The target is a peroxiredoxin from Methylacidiphilum.

Target sequence: MIKILTFILTVSRQSSRYQQFLEKLFFYHNQGYQIYIFCLDEGVKEIESLATLAEGVHVLGCAYANQARSLPVIEKATYGGLGLLADLIFGSDLIMAF

Starting nanobody, numbered sequentially rather than by an antibody scheme: QVQLQESGGGLEQAGDSLRLSCAASGLTASHYQMGWFRQAPGKEREFVAYIPSDGDITYYTNSVKGRFTISRDNAKNTVYLQMNSLKPEDTAVYYCARKDFSRLGGGIVLRDYWGQGTQVTVSS

Predicted structure:
């Protein structure tokens, strides 16, 4: 049974929390988890780099936060709001926030 | 199974207008986003506009802001791209794109769908 881990990412690489996030991401990805990253707030700045990171890593983002920062829309990412996040959380085996 | 059909492409003069349509059929997801990408000859496919299902936020690439408008008719499962003040630089194949998100039995299903593309040519 494939397990699903969703990260809620609120920070960019300028935060010390970002390195901690990456360490957990790689650890669980190496364990065979399917990884979903929902980017909020400053986390939307990382969508582009995260969208091409690896197979089994899926990137989503808050459409409002992305637009408010005039960031590009990334073809491989999925954008939505709180309803999308809620359904992602309910579909996951494990949730971590950074 | 979702299928996307674009229509409305054609040959136009600079300054003219054109309206693209993208009709969707098939399974309905809890959440989705629909939008348009375009690809000019010799260039990478680029984002044009999108509209998520769970909000009225529309987003446009900078080169089309103020000229293009994306809209949705939920009763017809159709998304439109109104393209005004066309420029030769808008010449491209325009692709409708849809991303579906579904929860199924405690799992997550993300699916991407693309239309066949419709040619838009703008002469100077």
């Amino acid at each position: 049974m494939i397990k699903i881990l969703t990260f809620i990412l609120t920070v960019s690489r300028q935060s010390s929390r970002y390195q901690q996030f990456l360490e957990k991401l790689f650890f669980y990805h190496n364990q065979g988890y399917q990884i979903y990253i929902f980017c909020l707030d400053e986390g939307v700045k990382e969508i582009e780099s995260l969208a091409t990171l690896a197979e089994g890593v899926h990137v989503l983002g808050c459409a409002y936060a992305n637009q408010a920062r005039s960031l590009p829309v990334i073809e491989k990412a999925t954008y939505g709001g709180l309803g999308l996040l809620a359904d992602l959380i309910f579909g996951s085996d494990l949730i971590m926030a950074f | 199974q979702v299928q996307l059909q674009e229509s409305g492409g054609g040959l136009e003069q600079a300054g003219d207008s054109l309206r693209l349509s993208c009709a969707a059929s098939g399974l309905t997801a809890s959440h989705y986003q629909m939008g348009w990408f375009r690809q000019a000859p010799g260039k990478e496919r680029e984002f044009v506009a999108y509209i998520p299902s769970d909000g009225d936020i529309t987003y446009y690439t900078n080169s089309v802001k103020g000229r293009f408008t994306i809209s949705r008719d939920n009763a017809k499962n159709t998304v439109y791209l109104q393209m005004n003040s066309l420029k030769p630089e808008d010449t491209a194949v325009y692709y409708c794109a849809r991303k579906d998100f579904s929860r199924l039995g405690g799992g997550i299903v993300l699916r991407d769908y693309w239309g066949q593309g419709t040619q838009v040519t703008v002469s100077s």

All structures and binding outcomes here are computed predictions, not measurements.

What does F101G+G107S, in the binder's CDR3, do to the starting design?

Prediction: Computed binding goes down. F101 lay against target L84, D87 and L88, while G107 only grazed target I4. The variant cannot be placed reliably. Losing a ring that covers leucines is a plausible cause, though the substitutions are not separated. The starting design remains the incumbent.

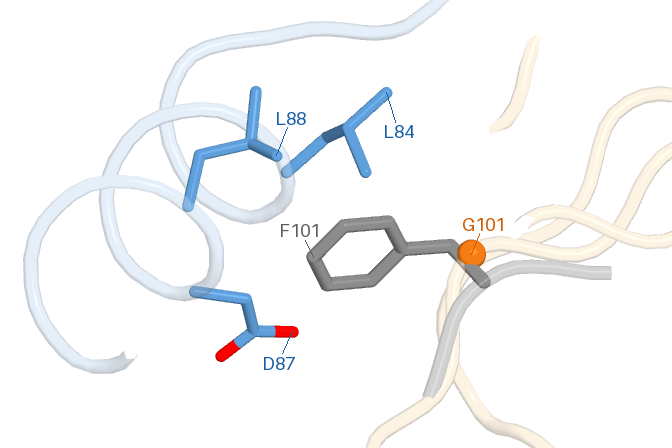
F101G is shown with the old side chain gray, the new residue orange and target L84, D87 and L88 blue. Each close-up shows one of several predicted models, with close polar atoms joined by dashes; the description keeps to bonds found in a majority of the models.

How does F101P+L110F, also in CDR3, compare with the incumbent?

Prediction: The pair is predicted to weaken binding. Proline removes the same aromatic ring, and phenylalanine adds bulk where L110 met target Y36 and H58. Either could spoil the fit, but no dependable complex emerges to show which.

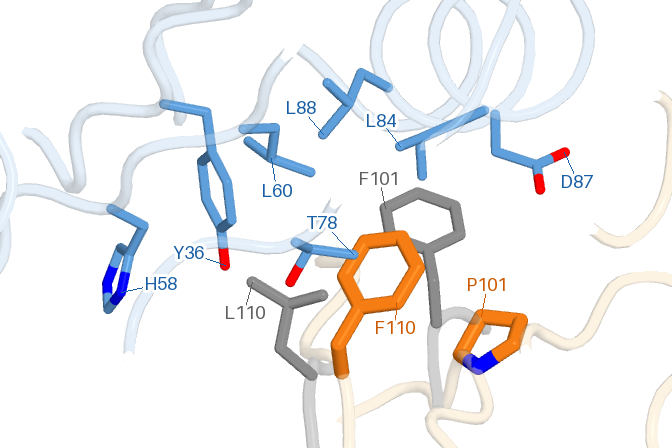
F101P+L110F is shown near target Y36, H58, L84, D87 and L88.

What follows from Q33M+G106R, in CDR1 and CDR3?

Prediction: The modelled interaction gets stronger, and this variant becomes the incumbent. Q33 hydrogen-bonded to the backbone of target Y79; methionine instead rests against T78 and Y79, a strand surface that may suit a flexible, nonpolar chain. Glycine 106 grazed target G91, and arginine skims F90 through D93. The pair gains even though binder I57, T58 and Y59 lose contacts with target Y64, Q67 and V73, respectively.

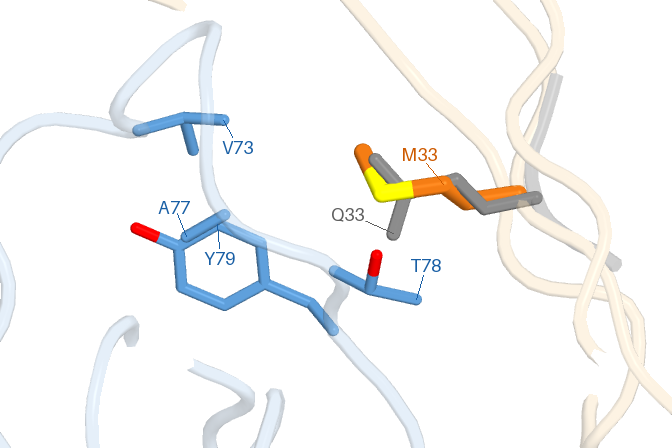
Q33M is shown beside target V73, A77, T78 and Y79.

What is the effect of I57K in CDR2?

Prediction: Computed binding goes up, and K57 joins the incumbent. Isoleucine and lysine both only brush target Y64, so the contacts do not explain the gain. A charged side chain may simply suit this peripheral position better.

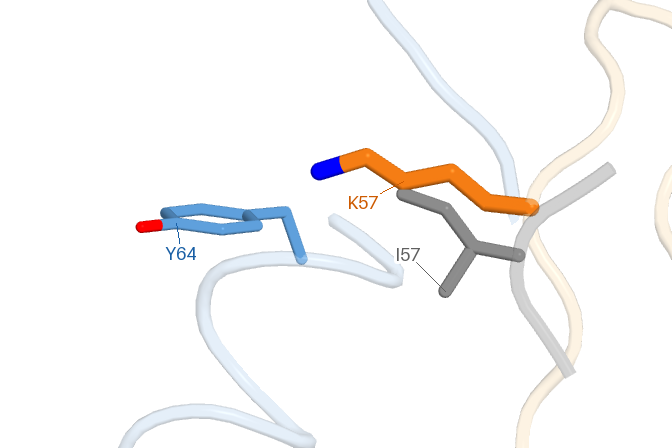
I57K is shown next to target Y64.

How does the complex respond to D54A in CDR2?

Prediction: The substitution is predicted to be deleterious. D54 made glancing contact with target G81, G83 and L84, and alanine keeps no lasting contact. Binder F101 gains packing against target L60, to no net benefit. Such faint contacts leave the cause unclear.

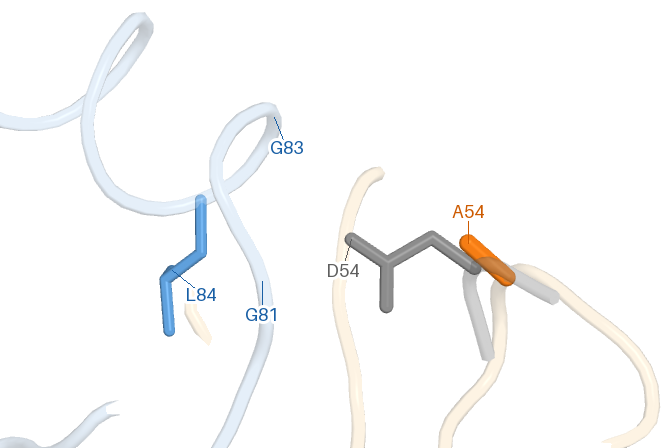
D54A is shown near target G81, G83 and L84.

What happens when R106G restores the original CDR3 glycine?

Prediction: The reversal is predicted to be neutral, and the incumbent keeps R106. In the incumbent's model, that arginine now forms a salt bridge with target D93, whereas glycine merely grazes G91. The bridge seems dispensable, which suggests that Q33M supplied the earlier joint gain.

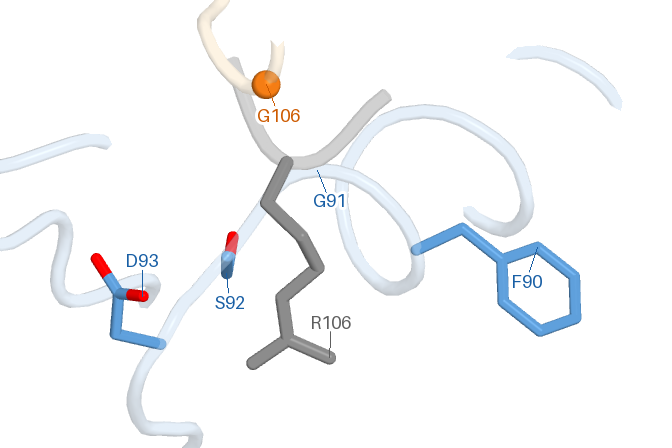
R106G is shown alongside target F90, G91, S92 and D93.

What does I108P do in CDR3?

Prediction: The modelled interaction gets weaker. Proline retains isoleucine's contacts with target I4, Y36, L88 and G91 and adds a backbone hydrogen bond to Y36, so the contacts alone do not account for the loss. Its ring may fill this hydrophobic patch less well or constrain the loop.

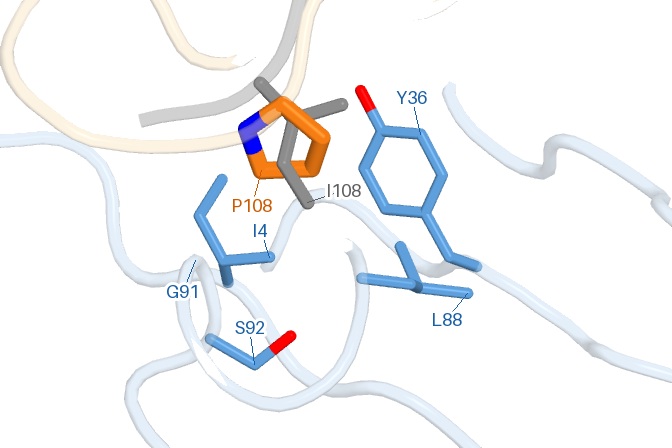
I108P is shown among target I4, Y36, L88 and G91.

How does T58S+K99D, spanning CDR2 and CDR3, fare?

Prediction: Computed binding goes down sharply, and the binder's placement becomes uncertain. T58 scarcely reached target Q67, but K99 hydrogen-bonded to the backbone of target E75 and lay along A77 and T78. Aspartate is shorter and brings negative charge toward that glutamate, making K99D the likelier cause, although it is not isolated.

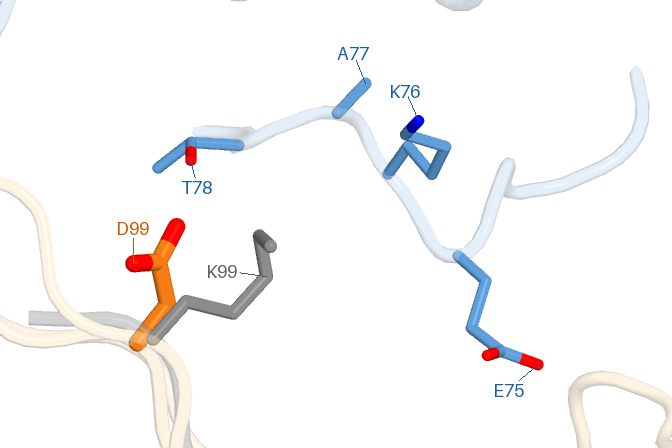
K99D is overlaid on the incumbent's pose, with target E75, K76, A77 and T78.

What comes of D54P+I108P, which puts proline in both CDR2 and CDR3?

Prediction: The pair is predicted to destabilize the complex. P54 loses aspartate's light contacts, while P108 again keeps its packing and bonds to target Y36. Binder R103 loses its salt bridge to target D87 and its contact with G91. New contacts from binder R106 to target M1 and binder L110 to target T78 do not compensate. Since I108P is unfavorable alone, the share due to D54P is unknown.

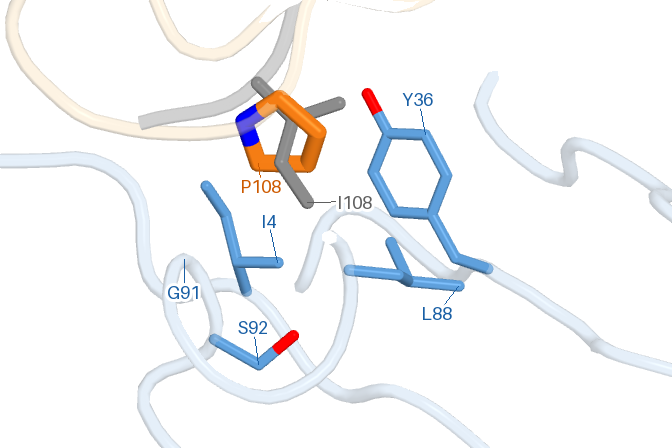
I108P in this variant is shown with target I4, Y36, L88 and G91.

Where does T58I+R103S, in CDR2 and CDR3, leave the design?

Prediction: It is predicted to weaken binding. Position 58 still just brushes target Q67. R103 spanned target D87, F90 and G91 and paired with the charge of D87; serine touches D87 and hydrogen-bonds to the backbones of D87 and G91. The lost reach and charge may outweigh both those bonds and the new packing of binder K57 and L110 against target Y64 and T78.

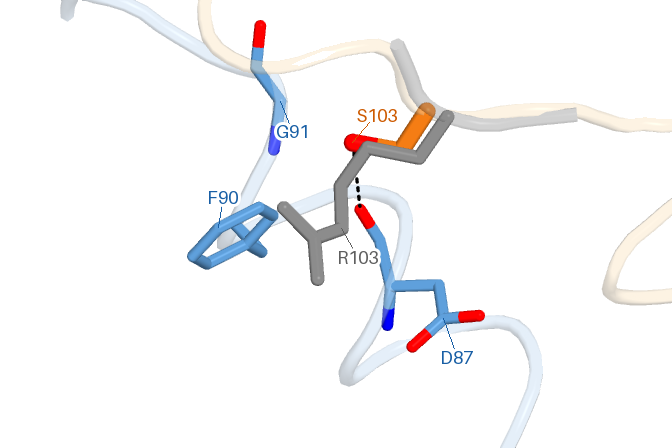
R103S is shown beside target D87, F90 and G91.

What results from the adjacent CDR3 substitutions G107L+I108V?

Prediction: The modelled interaction gets much weaker. L107 only skims target I4. V108 keeps target Y36 and L88, adding a backbone hydrogen bond to Y36, but gives up I4 and G91. Binder R103 also loses its salt bridge and its packing against target G91, while binder F101 gains target L60. A bulkier 107 beside a smaller 108 may shift the loop.

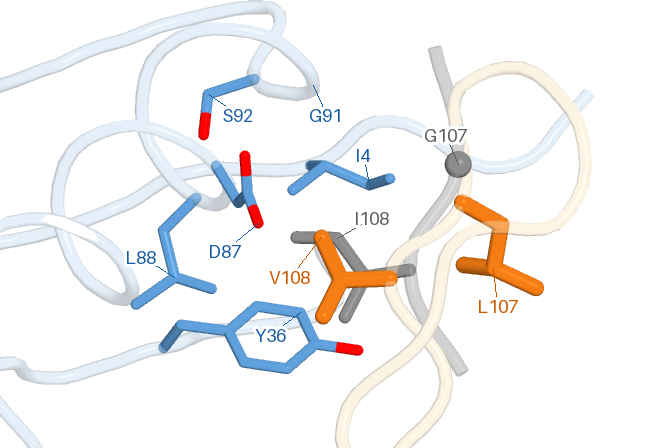
G107L+I108V is shown with target I4, Y36, D87, L88 and G91.

What does Y50D change in CDR2?

Prediction: Computed binding goes down. The tyrosine rested on target V73 and Y79, whereas aspartate finds no stable partner, and binder K99 loses contact with target A77. A short, charged side chain is probably a poor match for this nonpolar and aromatic surface.

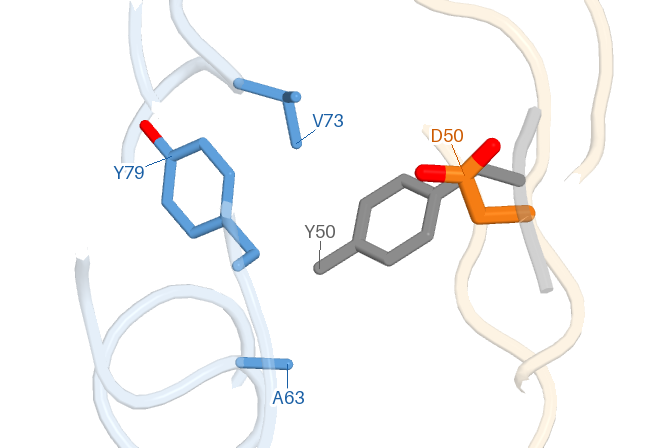
Y50D is shown near target A63, V73 and Y79.

How does K99V in CDR3 compare with the incumbent?

Prediction: It is predicted to be strongly deleterious, leaving no trustworthy binding arrangement. Valine has neither lysine's reach along target A77 and T78 nor an amino group to offer the E75 backbone. Because valine is uncharged, losing lysine appears costly even without the repulsion that aspartate could add.

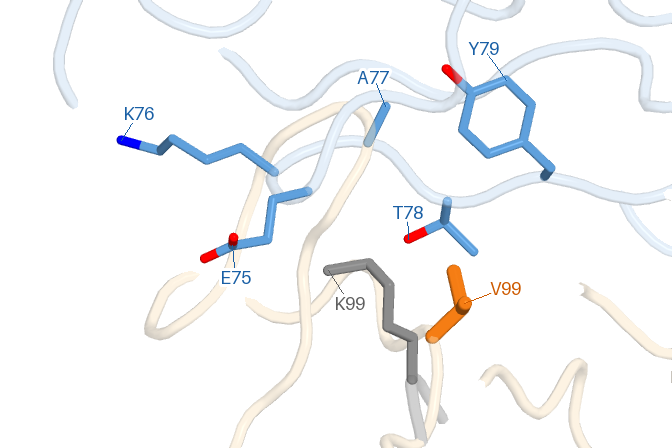
K99V is superimposed on the incumbent's pose, beside target E75 through Y79.

What is the effect of G107R in CDR3?

Prediction: Computed binding is about the same, and the incumbent stands. Glycine hardly met target I4 and G91, and arginine makes no persistent contact. The position seems to accommodate a long side chain without profiting from it.

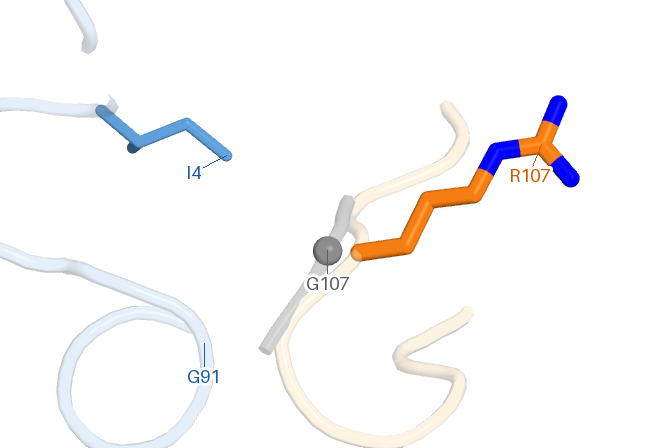
G107R is shown near target I4 and G91.

What happens with Y50R+G107N, in CDR2 and CDR3?

Prediction: The pair is predicted to destabilize the complex greatly, and its geometry cannot be assigned with confidence. Position 107 has little contact to lose and tolerates arginine, so suspicion falls on replacing the ring over target V73 and Y79 with a charge. A contribution from N107 cannot be excluded.

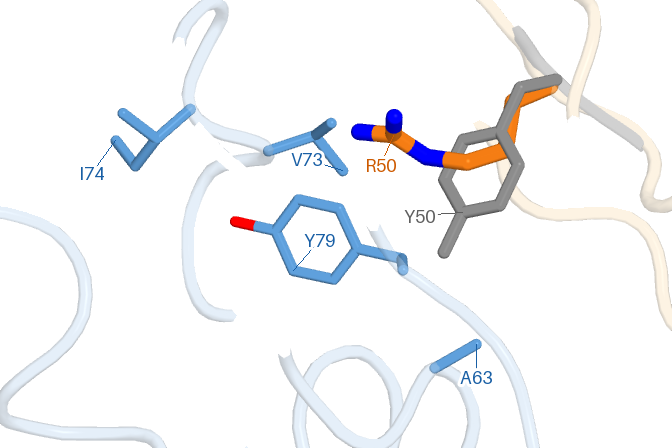
Y50R is laid onto the incumbent's pose, with target A63, V73, I74 and Y79.

How does P52L in CDR2 affect the interface?

Prediction: It is predicted to strengthen binding greatly, and this variant becomes the incumbent. Proline only grazed target Y79, while leucine settles against G80. Glycine leaves the target's backbone accessible, and a longer nonpolar side chain plausibly fills the space above it. Releasing proline's constraint on the loop may also help.

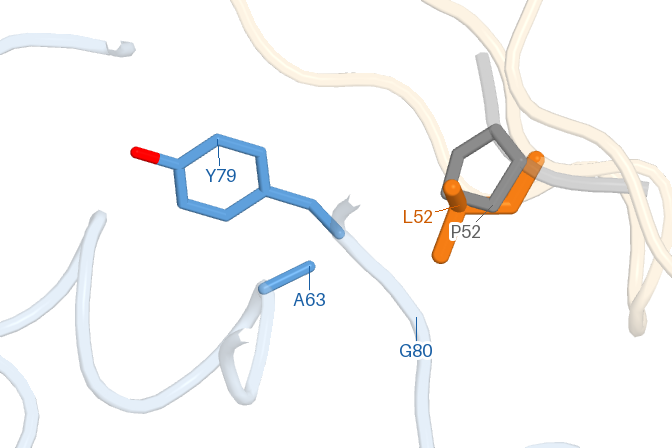
P52L is shown beside target A63, Y79 and G80.

What does K99V+G107S, in CDR3, do to this incumbent?

Prediction: Computed binding drops steeply, with no reliable placement on the target. G107 had only marginal contacts, while K99 still engaged target E75, A77 and T78. The result echoes K99V alone and suggests that L52 cannot make up for the missing lysine.

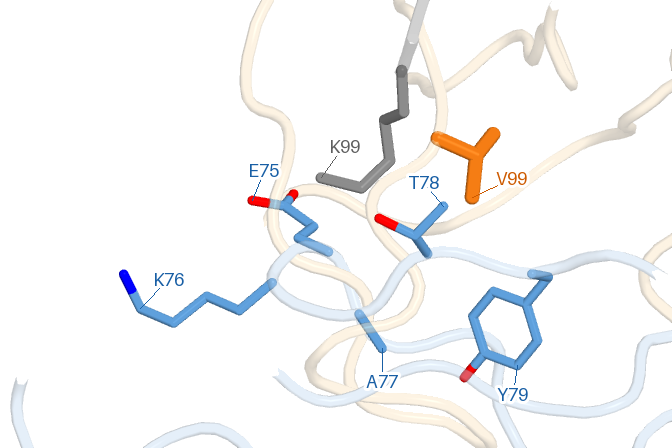
K99V in this variant is overlaid on the incumbent's pose, near target E75 through Y79.

What follows from H31Y in CDR1?

Prediction: The modelled interaction gets weaker. Histidine sat against target G83, L84 and D87, hydrogen-bonding to the G83 backbone and to D87. Tyrosine retains only the L84 contact. Its longer ring and single hydroxyl probably cannot reproduce the bonding geometry of histidine's nitrogens on this helix.

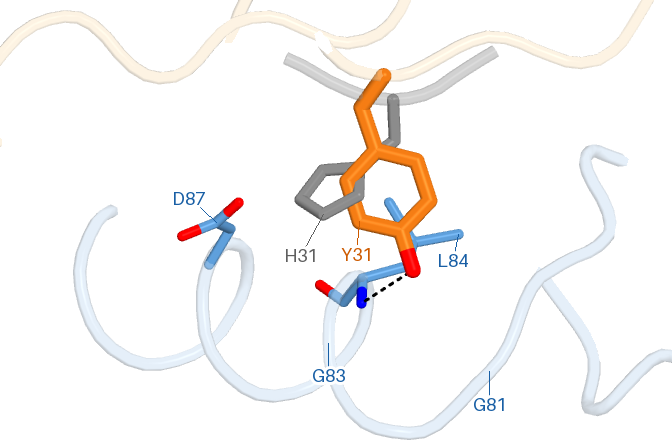
H31Y is shown with target G81, G83, L84 and D87.

How does M33Y, also in CDR1, fare?

Prediction: It is predicted to be deleterious. Tyrosine keeps methionine's packing against target T78 and Y79 and hydrogen-bonds to the A77 backbone. Binder K99 also gains a bond to that backbone, and binder L52 reaches target A63. These contacts do not explain the decline; a rigid ring may fit less comfortably than flexible methionine.

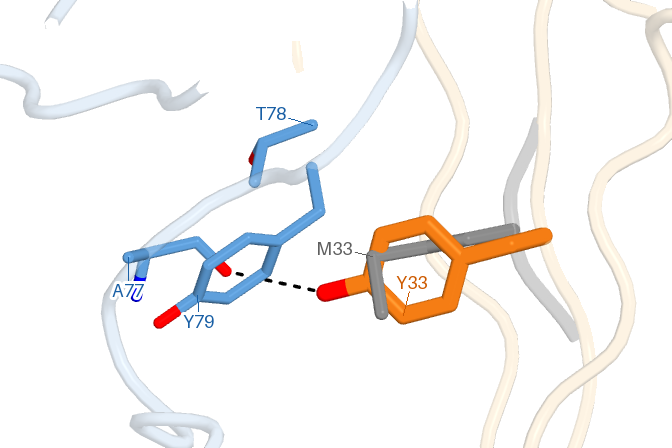
M33Y is shown next to target A77, T78 and Y79.

The best design carries Q33M+P52L+I57K+G106R. Its interface is modelled with confidence, and its predicted binding is much stronger than that of the starting design.

Final sequence: QVQLQESGGGLEQAGDSLRLSCAASGLTASHYMMGWFRQAPGKEREFVAYILSDGDKTYYTNSVKGRFTISRDNAKNTVYLQMNSLKPEDTAVYYCARKDFSRLGRGIVLRDYWGQGTQVTVSS

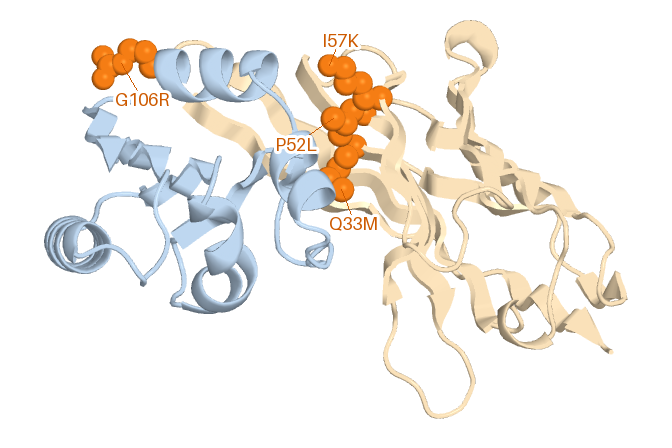
The whole final complex is shown with the target pale blue, the binder pale orange and the substituted side chains as orange spheres.

Against this target, the predictions favor nonpolar side chains around its T78 to G80 strand: flexible methionine at binder position 33, leucine at 52 and an aromatic ring at 50. They also favor keeping F101 and I108 over the hydrophobic surface around target L88. The preferred polar anchors are H31 for target G83 and D87, K99 for the target E75 backbone, and probably R103 for target D87. The evidence for F101 and R103 comes only from paired substitutions.

Binder framework residues F37, R45 and W114 surround target E75, though their importance is untested. At the binder's margins, the predictions prefer K57 and D54, while 106 and 107 each accept glycine or arginine. They disfavor replacing K99, putting a charge at 50, tyrosine at 31 or 33, and proline at 108. An added hydrogen bond or salt bridge does not by itself mean stronger predicted binding.